Substitutions in a nanobody against a Thermotogae DUF503 protein

A tryptophan stands out on this face of the target, a DUF503 domain-containing protein from Thermotogae, among mostly polar strands and a short loop. The binder is a nanobody, numbered sequentially along its chain. All structures and binding effects here come from prediction, not from laboratory measurement.

Target: MRFGRLTITAKLHMISSLKMKRSLLKHVLSRLRKDYNISIIESGLHDSKDWTELTVSIVALASGQIDSIFESIERDVSTINGLEVVSGEKETW

Starting nanobody: QVQLQESGGGLVQAGGSLRLSCAVSGIIISSISMYWYRQAPGKQRELVAIITPGGKTFYADSAKGRFTISRDNTKNTVYLQMDNLKPEDTAVYYCNAQRNGVSYWGQGTQVTVSS

Predicted starting complex, target first:
Amino acid sequence: MRFGRLTITAKLHMISSLKMKRSLLKHVLSRLRKDYNISIIESGLHDSKDWTELTVSIVALASGQIDSIFESIERDVSTINGLEVVSGEKETW
Amino acid sequence: QVQLQESGGGLVQAGGSLRLSCAVSGIIISSISMYWYRQAPGKQRELVAIITPGGKTFYADSAKGRFTISRDNTKNTVYLQMDNLKPEDTAVYYCNAQRNGVSYWGQGTQVTVSS
């Protein structure tokens, strides 16, 4: 049994307010929760309209399953218009 | 019980350097991201620098190449080295941590850069 954490750091483009950021992230997080069996939150940078930090956690039987899911999540987030992923830090136990 | 205490601010001439420190108690910083923000008079608070648990660093465009965020996990302390300071860097600087959905802020340290 393995646990995984993925921390995504991303720049937000064309976001004019924290309200607009929250609306975008609400949709992003909702979609990811539907597509994956994960827990996800904005874990930092709450007071920045230009940046976000998202943290994902998961449990799986093997680390290879976790790696595959995290790669898919990073890819999905990278395709969102106005959102530029600059880092994805992973840890498994 | 979590406290963040900034220090190291002051008055400096343009082109000079300062090193800010943020002593953290009540939370172990080695497993979370730490941030520096700043707020100039009449402006919104803005992100300056990020350091991740893995030690990767990221900077606002205004700080890139001049500022360096670092940490000492044994002292539970985060630093911001600021070089080649400009009058536009004048602001109150805050360190920030977030854990378990809670955001923690220090009281801030004033940096004033004279021309």

Each design makes one substitution in the incumbent, the best nanobody so far, and is compared with it. The starting nanobody has no reliable pose on the target.

The first design puts leucine in place of Ile50 in CDR2, which has no contacts we can assign. It ranks lower and is dropped. The pose remains uncertain, so there is no structural explanation.

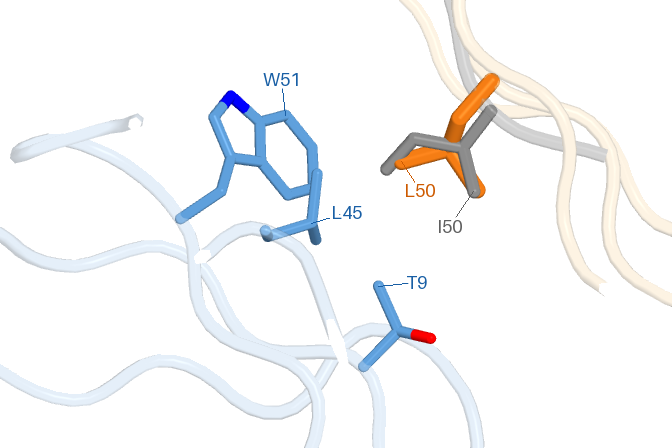
Leucine for Ile50 near target Thr9, Leu45 and Trp51, with the old side chain gray, the new one orange and target residues blue. Dashes in these pictures mark polar contacts in a single prediction; the text goes by what most predictions agree on, which may be fewer bonds.

Next comes tryptophan in place of Tyr35 in CDR1, whose partners are likewise unknown. Predicted affinity decreases, and tyrosine stays. The larger ring brings no dependable pose.

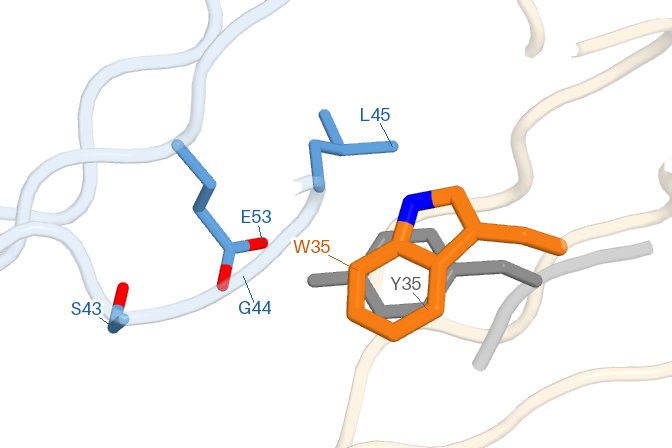
Tryptophan for Tyr35, with target Ser43, Gly44, Leu45 and Glu53.

Histidine in place of Phe58 changes another CDR2 residue with no assignable contacts. This design is predicted to bind better and becomes the incumbent. A pose now emerges, with His58 resting against target Thr9, Trp51 and Val86 and hydrogen bonding to Ser87. Histidine probably suits this mixed patch because it keeps a flat ring while adding polar nitrogens.

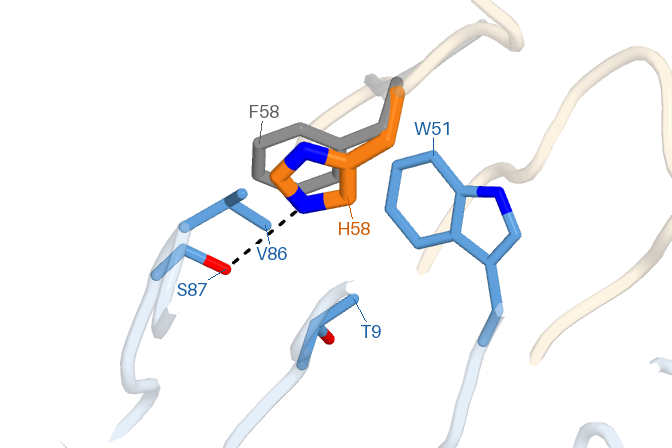
Histidine for Phe58, with target Thr9, Trp51, Val86 and Ser87.

Lys56 in CDR2 hydrogen bonds to the backbone of target Gly88 and lies against Glu89. Arginine in its place is expected to hurt, so lysine stays. The pose becomes uncertain again, suggesting that positive charge alone is not enough here.

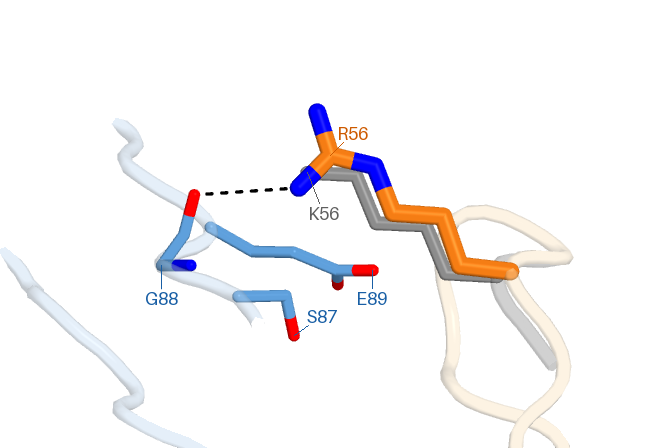
Arginine for Lys56, with target Ser87, Gly88 and Glu89.

Alanine in place of Thr52 trims a CDR2 side chain that both touches and hydrogen bonds to target Glu89. The substitution is computed to be unfavorable and is discarded. No clear pose survives, perhaps because the hydroxyl helps anchor the loop to that carboxylate.

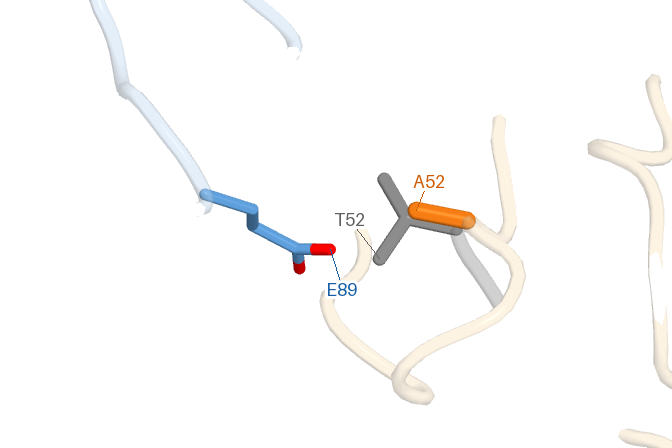
Alanine for Thr52, with target Glu89.

In CDR3, threonine goes in place of Ser103, which hydrogen bonds to target Asp47. Predicted affinity increases, and Thr103 is carried forward. It only grazes target His46 and Asp47, so contacts do not explain the gain; the branched side chain may steady the nanobody's own backbone.

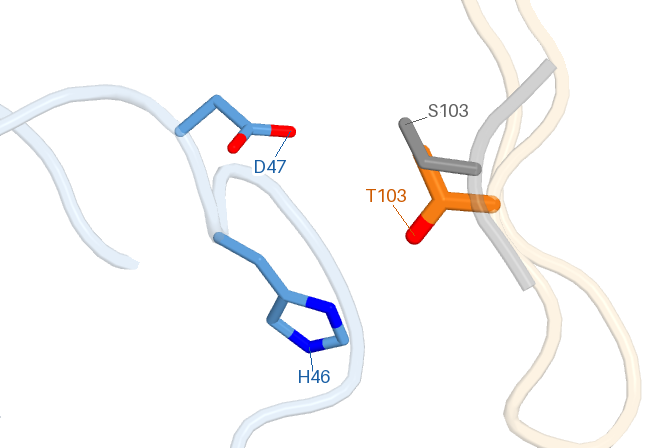
Threonine for Ser103, with target His46 and Asp47.

With Thr103 present, arginine is again tried in place of Lys56, which still hydrogen bonds to the backbone of target Gly88. The design ranks lower, and lysine is kept. This time arginine settles against target Glu89 and forms a salt bridge, but the backbone bond is gone. Both attempts suggest that lysine's smaller tip fits this strand better.

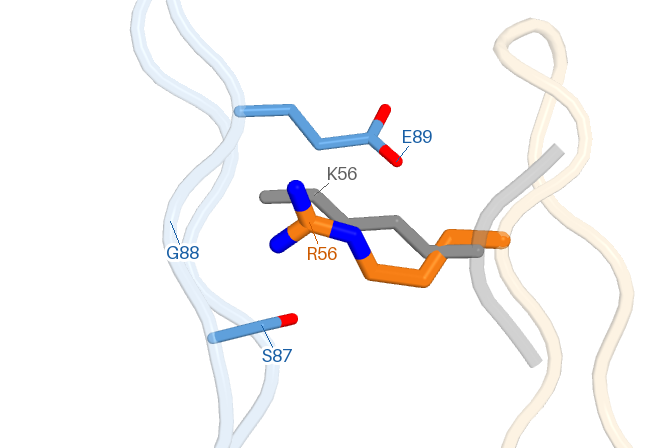
Arginine for Lys56 in the Thr103 background, with target Ser87, Gly88 and Glu89.

The nanobody's Ile50 now sits against target Leu45 and Trp51. Phenylalanine in its place is predicted to bind worse and is not kept. The ring also reaches target Thr9, but the hydrogen bonds from nanobody Lys56 and His58 disappear. Its bulk may displace CDR2, though leucine's earlier result suggests that shape matters as well as size.

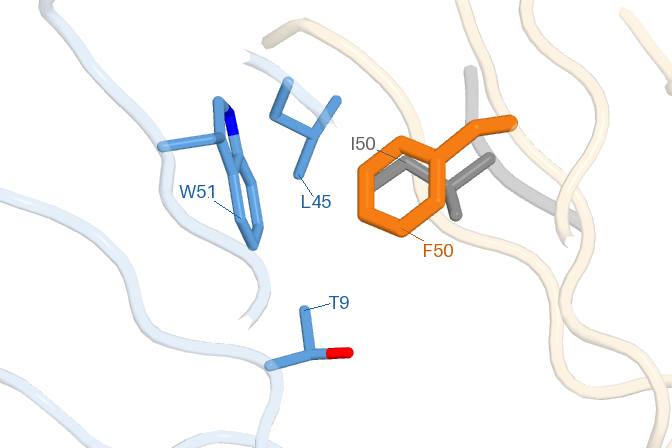
Phenylalanine for Ile50, with target Thr9, Leu45 and Trp51.

Asparagine in place of Ser33 lengthens a CDR1 side chain that hydrogen bonds to target Glu53. Predicted affinity decreases sharply, and serine stays. The model can no longer place the nanobody reliably, so this spot may need a short hydroxyl and have little room for an amide.

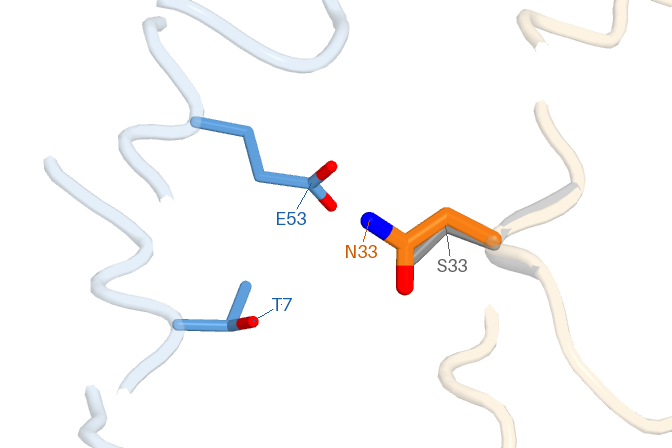
Asparagine for Ser33, laid onto the earlier design's pose, with target Thr7 and Glu53.

Back in CDR3, asparagine goes in place of Thr103, which brushes target His46 and Asp47. This is expected to hurt, and threonine remains. Asparagine does hydrogen bond to Asp47, as serine did. Since both rank below threonine, that bond seems not to be what counts here.

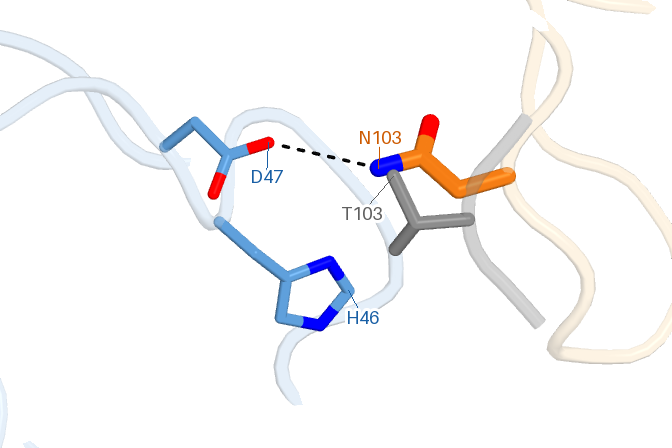
Asparagine for Thr103, with target His46 and Asp47.

Tyr59 in CDR2 makes only glancing contact with target Trp51. With arginine in its place, the design ranks lower and is set aside. Arginine touches Trp51 just as lightly, leaving the loss unexplained.

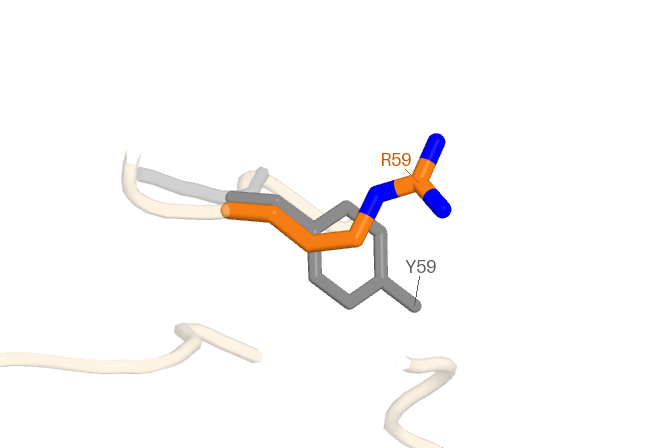
Arginine for Tyr59, with no target residue close enough to draw.

Leucine in place of Thr52 exchanges the nanobody's hydroxyl partner for target Glu89 for a larger, nonpolar group. It is computed to be unfavorable, so threonine stays. Leucine still leans on Glu89 but cannot hydrogen bond, and nanobody Lys56 loses its bond to target Gly88. Together with alanine, this points to the hydroxyl as the useful feature.

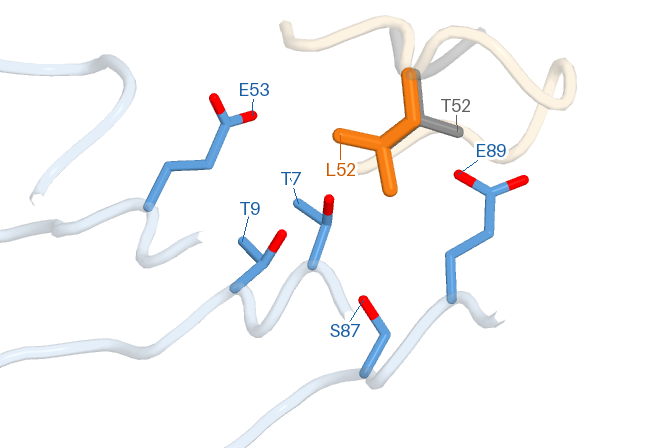
Leucine for Thr52, with target Thr7, Thr9, Glu53, Ser87 and Glu89.

Next door, leucine goes in place of the nanobody's Pro53, which skims target Glu89. This design is predicted to bind far better and takes over as the incumbent. Leucine makes only light contact with target Arg5 and Glu89, hardly enough to explain so large a gain. Removing proline's ring may let CDR2 settle more comfortably.

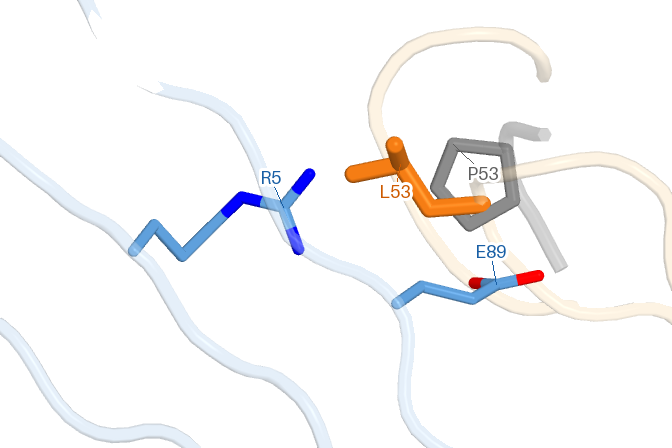
Leucine for Pro53, with target Arg5 and Glu89.

Proline in place of the nanobody's Ser33 removes the hydroxyl that bonds to target Glu53. The design ranks far lower and is dropped. Proline scarcely meets Glu53, while nanobody Lys56 loses its bond to target Gly88 and nanobody Gln98 leaves target His46. As with asparagine, the disturbance spreads, suggesting that serine helps seat the whole interface.

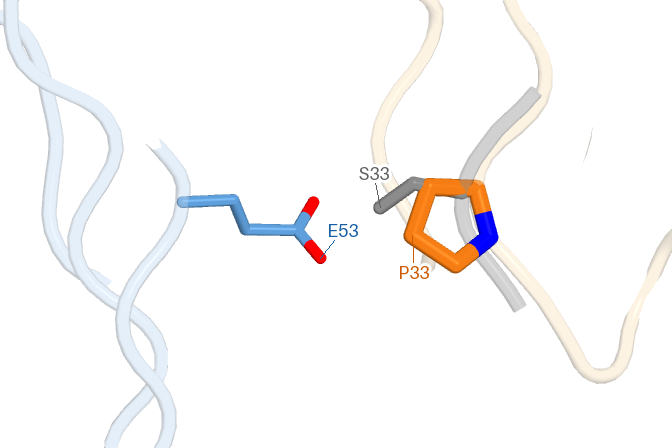
Proline for Ser33, with target Glu53.

Tyr35 in CDR1 covers target Gly44 and Leu45 and hydrogen bonds to Glu53. Histidine in its place leaves predicted affinity about the same, and the incumbent stands. Of those partners histidine keeps only Leu45; the nanobody also loses the contact of its Leu47 with that residue and the bond from its Lys56 to target Gly88. The contacts do not explain why this costs so little.

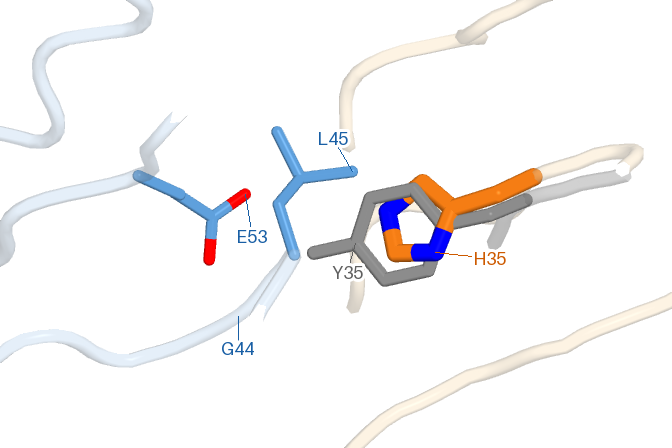
Histidine for Tyr35, with target Gly44, Leu45 and Glu53.

Tyrosine in place of Arg99 alters a CDR3 residue with no persistent target contact. The substitution is expected to help and is carried forward. Tyrosine finds no lasting partner either, so any benefit is probably indirect, perhaps through loop shape or overall charge.

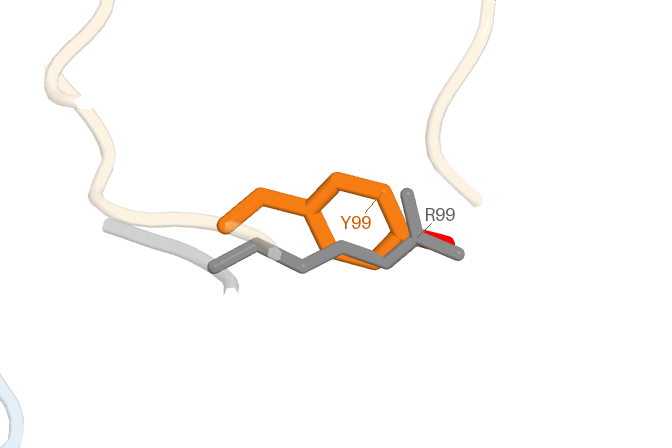
Tyrosine for Arg99, with no target residue close enough to draw.

Methionine in place of the nanobody's Tyr35 removes the ring that lies over target Gly44 and Leu45 and the hydroxyl that bonds to Glu53. Predicted affinity decreases, and tyrosine is retained. Methionine keeps only Leu45, though nanobody Leu53 gains a contact with target Thr7. Because histidine is tolerated without the Glu53 bond and tryptophan ranked lower, a single flat ring may be what this position needs.

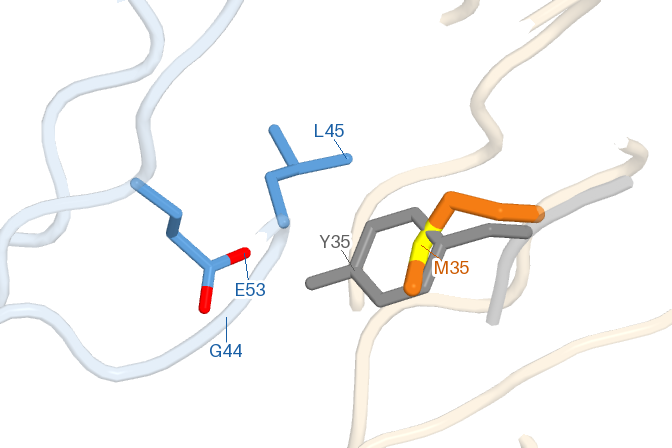
Methionine for Tyr35, with target Gly44, Leu45 and Glu53.

The best design overall carries Leu53, His58, Tyr99 and Thr103. It ranks far higher than the start, and its predicted interface is confident.

Final nanobody: QVQLQESGGGLVQAGGSLRLSCAVSGIIISSISMYWYRQAPGKQRELVAIITLGGKTHYADSAKGRFTISRDNTKNTVYLQMDNLKPEDTAVYYCNAQYNGVTYWGQGTQVTVSS

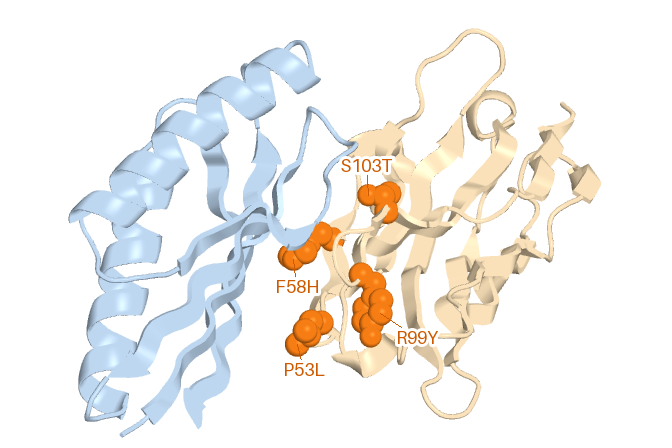
The final complex, with the target pale blue, the nanobody pale orange and the side chains that differ from the start as orange spheres.

The predictions favor a binder that covers target Leu45 and Trp51 with fitted nonpolar side chains, here the nanobody's Ile50 and Leu47, with a single ring at position 35. Around that core they favor precise polar partners: Ser33 for target Glu53, Thr52 and the Gly54 backbone for target Glu89, Lys56 for the target Gly88 backbone, and His58 for target Ser87 and the patch beside Trp51. Leucine is preferred to proline at nanobody position 53, where it finally rests against target Arg5. Tyr99 and Thr103 are favored in CDR3 despite little or no contact.

Other modelled contacts go untested. Nanobody Tyr37, Gln98 and Trp105 line the target loop from Leu45 to Ser48, and nanobody Asp61 forms a salt bridge with target Lys11, which also has the like charge of nanobody Lys64 nearby.

The predictions argue against replacing the small hydroxyl side chains at nanobody positions 33 and 52, adding bulk at 35 or 50, or putting arginine at 56 or 59. Nor do they reward a new salt bridge or hydrogen bond for its own sake.